# Side-chain edits in a minibinder against a Ktedonobacterales response regulator

The target was a response regulator from Ktedonobacterales, possibly a single domain of a larger protein. The binding site spanned two helices and their neighboring loops, a surface on which hydrophobic side chains lay among polar and acidic ones.

Target sequence: MIQQETCSPAQTTSPAFKLIIVVEDDADFGACLIQMIREETPYRAIHAHDAFEALRMTGHFKFDLFLLDYQLPGIDGLDLYDLLRSTEGHENVPALFITASSRLPQKELEKRKLHSLYKPFELDELTRTLRELLEPQEA

The starting design was a minibinder of 91 residues, with three helices and an N-terminal loop.

Starting sequence: QFSLKPRSLKSLAKILKNMAKIYAKKTGESEESVMKDGEDFKKLSKKDLIDVPEKFFKLFKKYRKENGEEEDEEYDKSMKSFLKELKKALQ

Predicted complex (target, then binder):
Amino acid sequence: MIQQETCSPAQTTSPAFKLIIVVEDDADFGACLIQMIREETPYRAIHAHDAFEALRMTGHFKFDLFLLDYQLPGIDGLDLYDLLRSTEGHENVPALFITASSRLPQKELEKRKLHSLYKPFELDELTRTLRELLEPQEA
Amino acid sequence: QFSLKPRSLKSLAKILKNMAKIYAKKTGESEESVMKDGEDFKKLSKKDLIDVPEKFFKLFKKYRKENGEEEDEEYDKSMKSFLKELKKALQ
Repeated sequence: MIQQETCSPAQTTSPAFKLIIVVEDDADFGACLIQMIREETPYRAIHAHDAFEALRMTGHFKFDLFLLDYQLPGIDGLDLYDLLRSTEGHENVPALFITASSRLPQKELEKRKLHSLYKPFELDELTRTLRELLEPQEA
Repeated sequence: QFSLKPRSLKSLAKILKNMAKIYAKKTGESEESVMKDGEDFKKLSKKDLIDVPEKFFKLFKKYRKENGEEEDEEYDKSMKSFLKELKKALQ
């Protein structure tokens, strides 16, 4: 019965971090987002530069959130979101879209209950939104 | 964890079907025209594994060029890496 006595003690402190994929074609901005997440949240992040790299990564990692630039080369963020959620183990992963301007249909995202942030955004706004999506309130 | 879990045939079929759907939406083709066997997940062929992602890749590479974006060798590498992972899932 020793196993029952130790249920979820020190072993649960192993790093079961929430893992975010950041899909951003701009290498400098993507690296900036990765660093902000690592420094300002308890979450981890991996940077994918395009849709194919992101799809490949869904075969290697289980992500807890998709952080997507809405305007990516060749594919919009909504199509990428649908594609990523078609991969095994990612069917219910939430998404946060980042957009540079009013060029994107902000109201369409709201109708689909998808979250977005306009660039430029405050660091506190990013971290608060990430926490809201990754740690939803329970009844 | 290190352990790579191979994609199931059902998961691969879903990925290919969504790629075909996106391609059809952007080109005006029917989904059946893009992926003839898309309704029968049990009969997924190696041709579909190659042709559908290649069509998808070519479309978005062309679309990037038409939108004034530079040619990107990393995009080609990402496509090849994805195809390699798909082929591994069939082994």

All structures and binding effects described here were computed, and none was tested by experiment. Each candidate was compared with the parent sequence, the best design up to that point.

## F56M/F57N/E85K

The edits F56M/F57N/E85K were computed to be unfavorable, and no reliable pose emerged. In the parent sequence, Phe56 and Phe57 of the binder's second helix packed against target Phe52, while Glu85 of its third helix hydrogen-bonded to target His60. Removing the aromatic rings or placing a positive charge near target Arg56 could each have contributed.

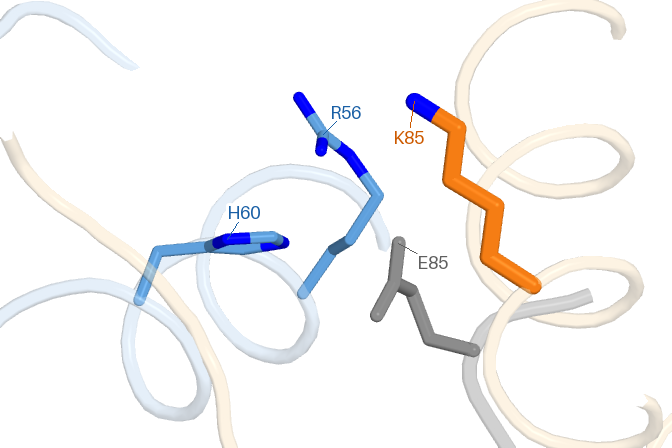
E85K laid onto the earlier pose near target Arg56 and His60, with the old side chain gray, the new one orange and target residues blue. Here and below, any dashes link polar atoms that lie close in one sampled model; the text counts only contacts that most of the models share.

## S78M

S78M was computed to be roughly neutral. Ser78, in the third helix, had hydrogen-bonded to target Asp50 and rested on Phe52; methionine instead packed against Phe52 and Arg56. The pose shifted, and the binder's bonds to target His60 and the Leu55 backbone were lost. New packing may have offset the missing polar contacts, and the parent sequence was kept.

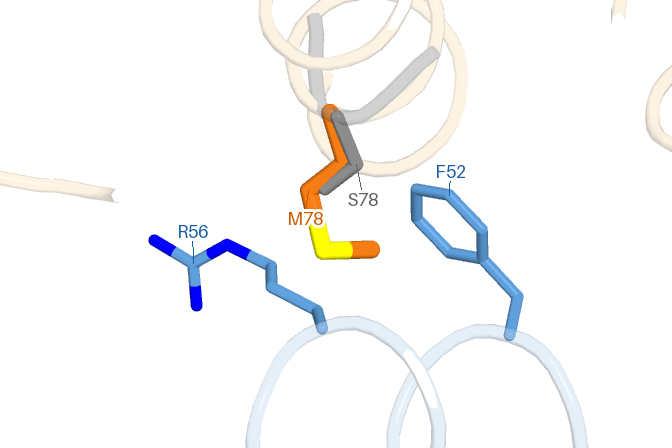
S78M with target Phe52 and Arg56, the old binder laid onto the new pose.

## S81E

The predictions showed little change for S81E, which was not adopted. At this third-helix position, serine and glutamate both merely grazed target Arg56, so the added negative charge yielded no salt bridge.

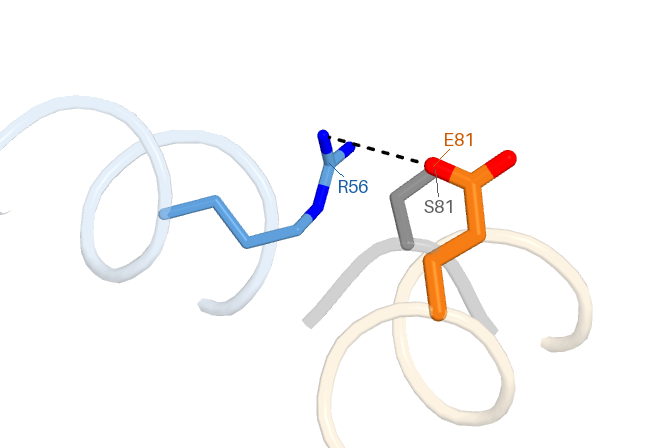
S81E beside target Arg56.

## M79L

M79L was also computed to make little difference. Like methionine, leucine packed from the third helix against target Phe52, suggesting that it could fill the same hydrophobic role. Binder Glu85 lost its hydrogen bond to target His60, and methionine stayed in the parent sequence.

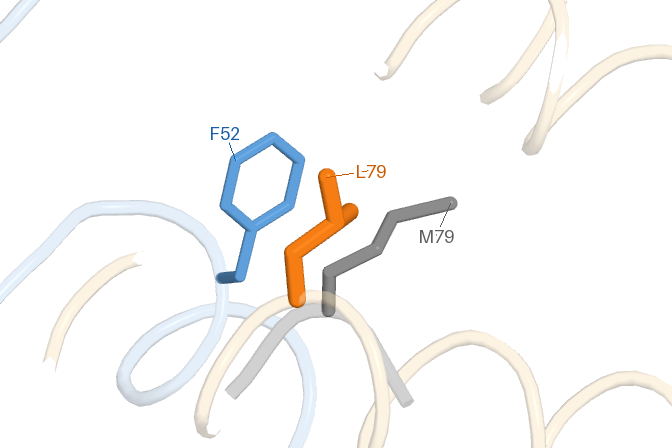
M79L beside target Phe52.

## S11N/E69D/S78I

Together, S11N/E69D/S78I were computed to be unfavorable, leaving the binder without a dependable pose. Ser11 of the first helix had only brushed the target, loop residue Glu69 had packed on target Pro73, and Ser78 had bonded to target Asp50. Methionine had been tolerated at position 78, so loss of that hydroxyl alone seemed an insufficient explanation.

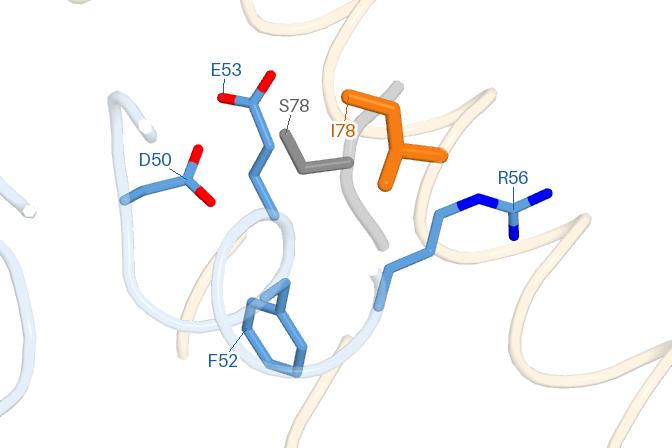
S78I with target Asp50, Phe52, Glu53 and Arg56.

## S11R/N18D/E74D

For S11R/N18D/E74D the computed effect was unfavorable, and the placement of the binder was uncertain. Binder Ser11 and Glu74 had made only glancing contacts, whereas Asn18 had packed on target Ser86. Aspartate at position 18 might have been repelled by nearby target acids, although the edits could not be assessed separately.

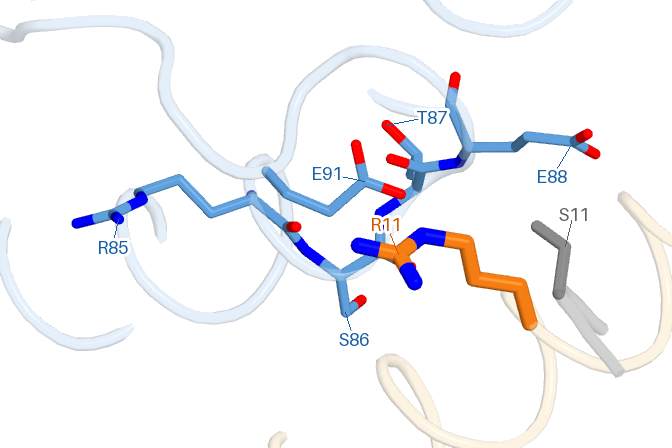
S11R laid onto the earlier pose near target Arg85, Ser86, Thr87, Glu88 and Glu91.

## N18T

N18T was computed to be favorable and was carried into the parent sequence. Asparagine, in the first helix, had packed only on target Ser86, while threonine also reached Asp82 and Leu83. Its methyl group plausibly suited the leucine, with its hydroxyl remaining compatible with the polar surroundings. Binder Phe82 also gained packing on target Arg56.

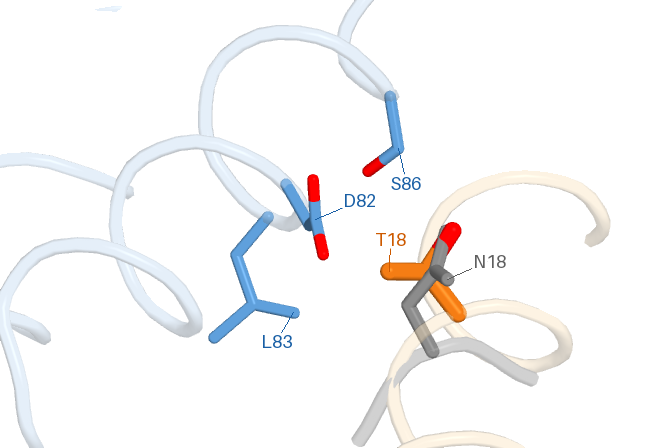
N18T with target Asp82, Leu83 and Ser86.

## R7L/S11Y/I22H

The combination R7L/S11Y/I22H was computed to be unfavorable. In the binder's N-terminal loop, Leu7 gave up arginine's hydrogen bond to the target Leu55 backbone and packed on Arg56, Gly59 and His60. Binder Tyr11 formed hydrogen bonds to target Thr58 and Gly59, while His22 kept isoleucine's contact with target Asp79 but not Leu83.

The pose shifted, and binder Ile15 and Thr18 lost packing. The new contacts may have come at the expense of the first helix's fit.

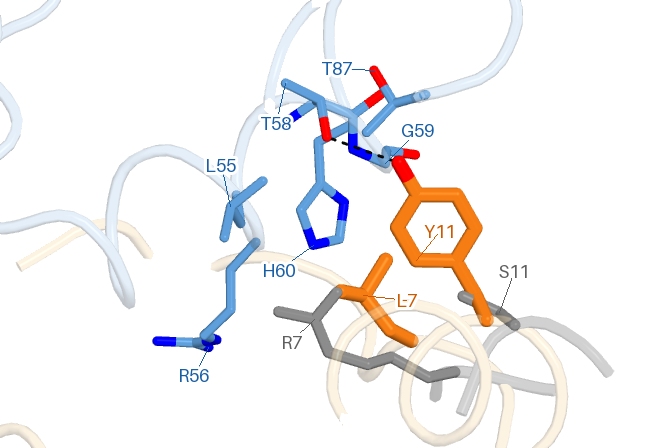
R7L and S11Y with target Leu55, Arg56, Thr58, Gly59, His60 and Thr87, the old binder laid onto the new pose.

## Q1N

Shortening the N-terminal side chain through Q1N was computed to be favorable, and this candidate became the parent sequence. Glutamine had made no persistent contact, and asparagine only skimmed target His60. These contacts did not explain the gain.

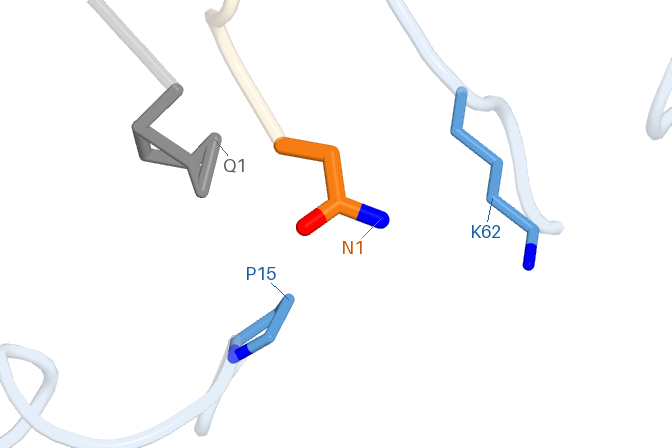
Q1N with target Pro15 and Lys62, the old binder laid onto the new pose.

## S3L/E74Q/S81D

S3L/E74Q/S81D were jointly computed to be favorable, and all were carried forward. Where Ser3 had scarcely met target His60, Leu3 packed on His60 and Phe61 and formed a backbone-to-backbone hydrogen bond with His60. In the third helix, Gln74 packed on target His49, replacing a glutamate that had grazed Asp50. Asp81 touched target Arg56 more lightly than serine had.

Binder Lys26 also gained a salt bridge with target Asp76. A better-anchored loop and the removal of a charge near target Asp50 were both plausible benefits, but neither was isolated.

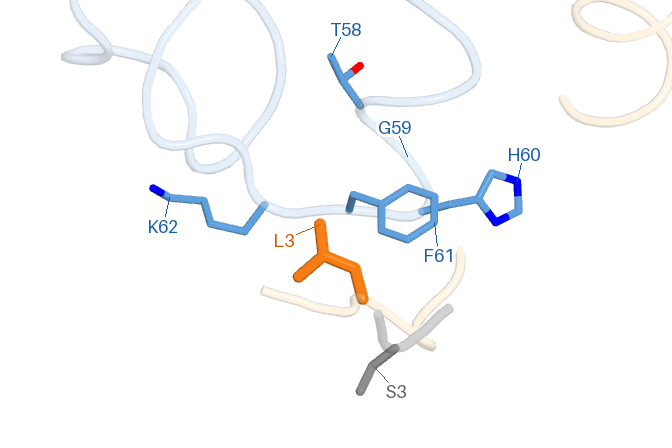
S3L with target Thr58, Gly59, His60, Phe61 and Lys62.

## M79Q

M79Q was computed to be strongly unfavorable. Methionine had packed on target Phe52, which glutamine hardly reached, and the salt bridge to target Arg56 passed from binder Glu85 to Asp81. Since the two side chains are similar in length, the polar amide was the likely liability beside the aromatic ring.

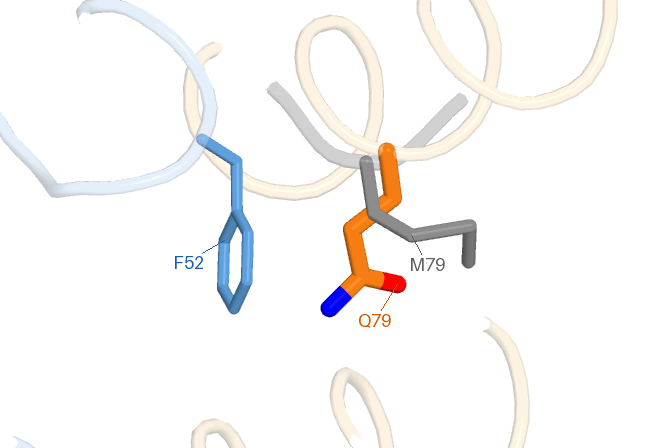
M79Q beside target Phe52.

## K25R/E70K/M79Q

The computed outcome of K25R/E70K/M79Q was unfavorable. Arg25, in the first helix, preserved lysine's salt bridge with target Asp79, and binder loop position 70 had no lasting contact before or after. Binder Gln79 and Phe82 both lost touch with target Phe52. Given its effect alone, M79Q probably accounted for much of the decline.

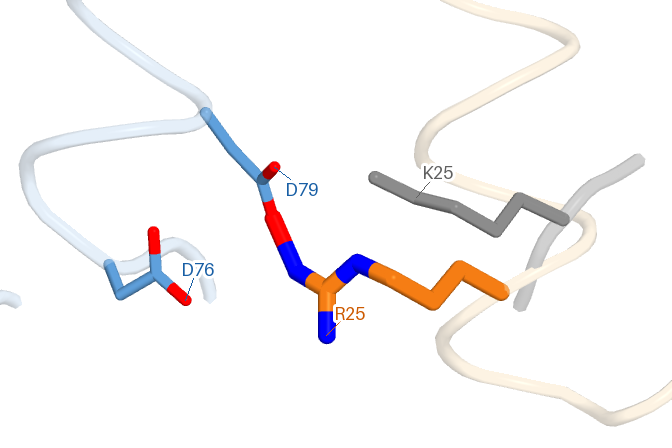
K25R with target Asp76 and Asp79.

## F60V/F82M/E85N

With F60V/F82M/E85N, the change was computed to be unfavorable. Binder Phe60 had covered target Gly74 and Ile75, whereas valine touched Gly74 and Phe52. Binder Met82 retained only target Leu55, giving up Phe52 and Arg56. Asn85 lost glutamate's salt bridge to target Arg56 and hydrogen bond to His60. Reduced aromatic coverage and the missing charge could both have mattered.

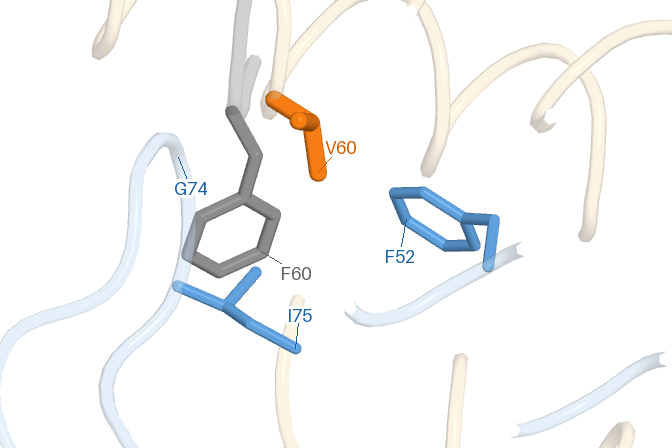
F60V with target Phe52, Gly74 and Ile75.

## M79I

Although it preserved hydrophobicity, M79I was computed to be unfavorable. Isoleucine still packed on target Phe52, but binder Phe82 no longer did, and Glu85 lost its polar bonds to target Arg56 and His60. Leucine had been tolerated in an earlier parent sequence, so branching close to the backbone may have disturbed the seating of the third helix.

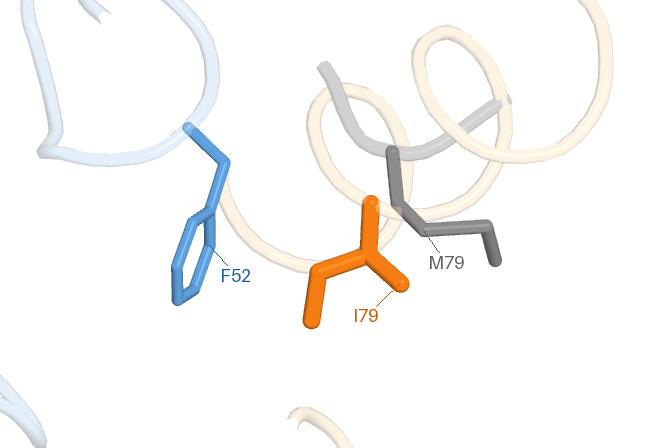
M79I beside target Phe52.

## R7K/A20G/M79Q

R7K/A20G/M79Q proved strongly unfavorable in the computation. Binder Arg7 had hydrogen-bonded to target Thr58 and the Leu55 backbone, but lysine contacted Glu88 instead. Position 20 had no stable target contact, though glycine could have loosened the first helix. Gln79 did pack on target Phe52 here, yet its large penalty as a single edit left the cost of the others unclear.

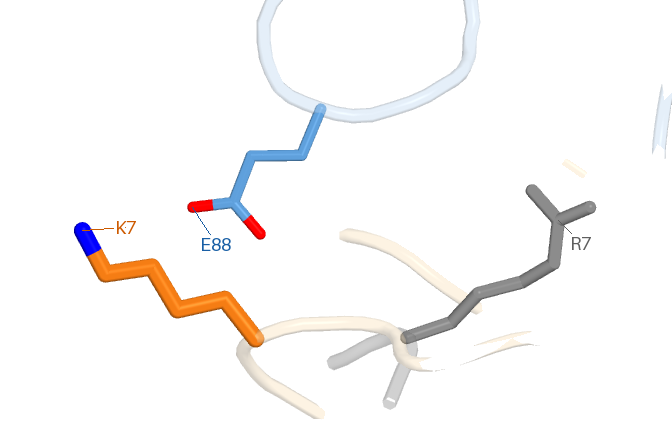
R7K with target Glu88, the old binder laid onto the new pose.

## S11T/K55Y/M79Q

A large unfavorable effect was computed for S11T/K55Y/M79Q. Binder Thr11 kept serine's packing on target Glu88, added a hydrogen bond to it and reached Thr87. Position 55 of the binder stayed clear of the target, and Gln79 still met target Phe52. Salt bridges from binder Lys14 and Lys26 disappeared. Any local benefit from threonine was apparently outweighed, probably in part by the polar residue at position 79.

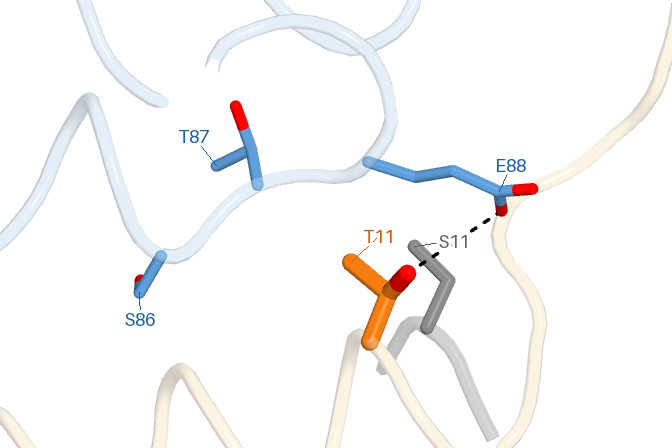
S11T with target Ser86, Thr87 and Glu88.

## K14D/A20G/K61N

K14D/A20G/K61N were computed to be unfavorable as a group. Lys14, in the first helix, had formed a salt bridge with target Glu91, whereas aspartate only brushed Ser86. Binder positions 20 and 61 made no sustained contact in either form, but Phe56 and Phe60 lost packing. Charge reversal beside an acidic loop was a reasonable suspect, as was glycine within the helix.

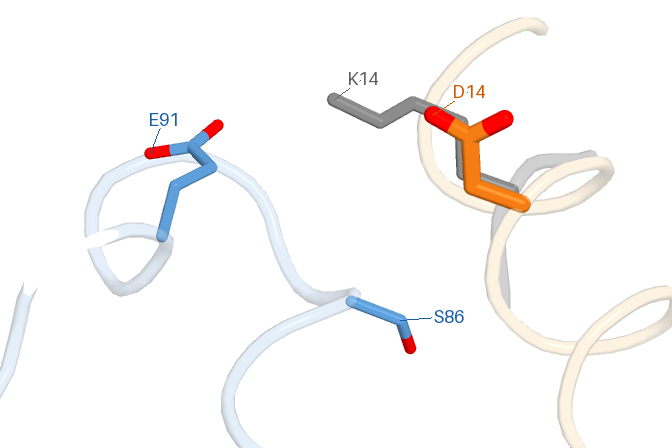
K14D with target Ser86 and Glu91.

## S11A/P53A/Q74D

The candidate bearing S11A/P53A/Q74D was computed to be unfavorable. Ala11 weakened serine's contact with target Glu88, Ala53 lost proline's faint contact with target Phe52, and Asp74 abandoned glutamine's packing on target His49. The edits also returned a negative charge to the vicinity of target Asp50, which may have added to the penalty.

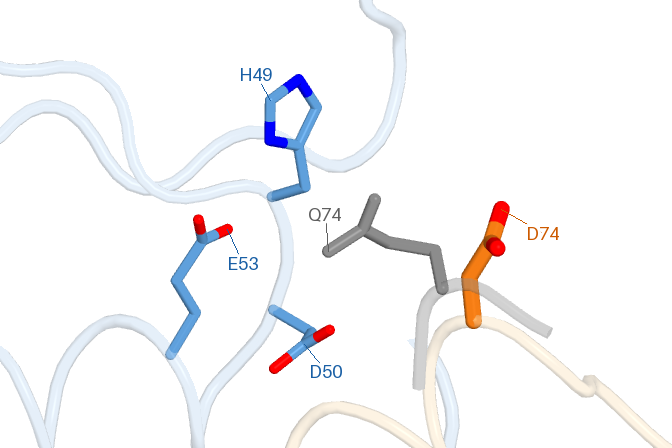
Q74D with target His49, Asp50 and Glu53.

## The final design

The best design carried Q1N/S3L/N18T/E74Q/S81D. It was computed to be far more favorable than the start, with a confidently predicted interface. In this model, binder Asn1 hydrogen-bonded to target Asp64 and the backbones of Phe17 and Lys62, contacts not seen when that edit first appeared.

Final sequence: NFLLKPRSLKSLAKILKTMAKIYAKKTGESEESVMKDGEDFKKLSKKDLIDVPEKFFKLFKKYRKENGEEEDEQYDKSMKDFLKELKKALQ

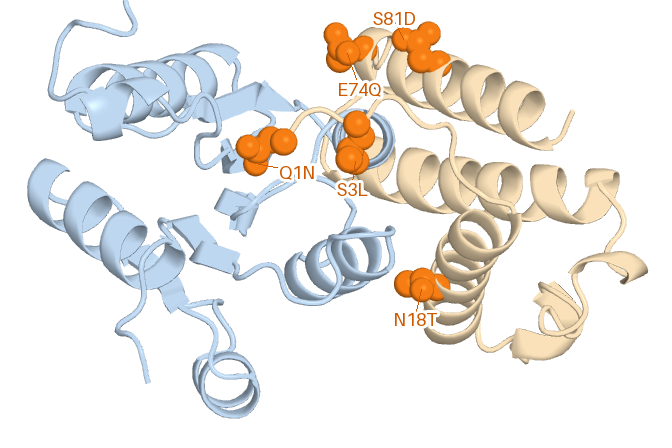
The final complex, with the target pale blue, the binder pale orange and side chains that differ from the start as orange spheres.

## What the target asked of a binder

The predictions favored a hydrophobic cluster around target Phe52, supplied by binder Phe56, Phe57, Tyr75, Met79 and Phe82, with Phe60 covering target Gly74 and Ile75. Position 79 gave the clearest evidence: methionine or leucine suited it, isoleucine was worse, and glutamine was much worse. Threonine was preferred to asparagine at position 18, against target Leu83, and asparagine to glutamine at the N-terminus.

Other preferences rested on grouped edits and were less certain. The favored models placed binder Leu3 on target His60 and Phe61, Arg7 by target Leu55 and Thr58, and a neutral Gln74 on target His49. They paired binder Lys14, Lys25 and Lys26 with target Glu91, Asp79 and Asp76, and binder Glu85 with target Arg56 and His60. On this evidence, the changes to avoid were polar or smaller replacements for the aromatic residues, acids facing the target's acidic patches, and local contacts gained at the cost of the surrounding packing.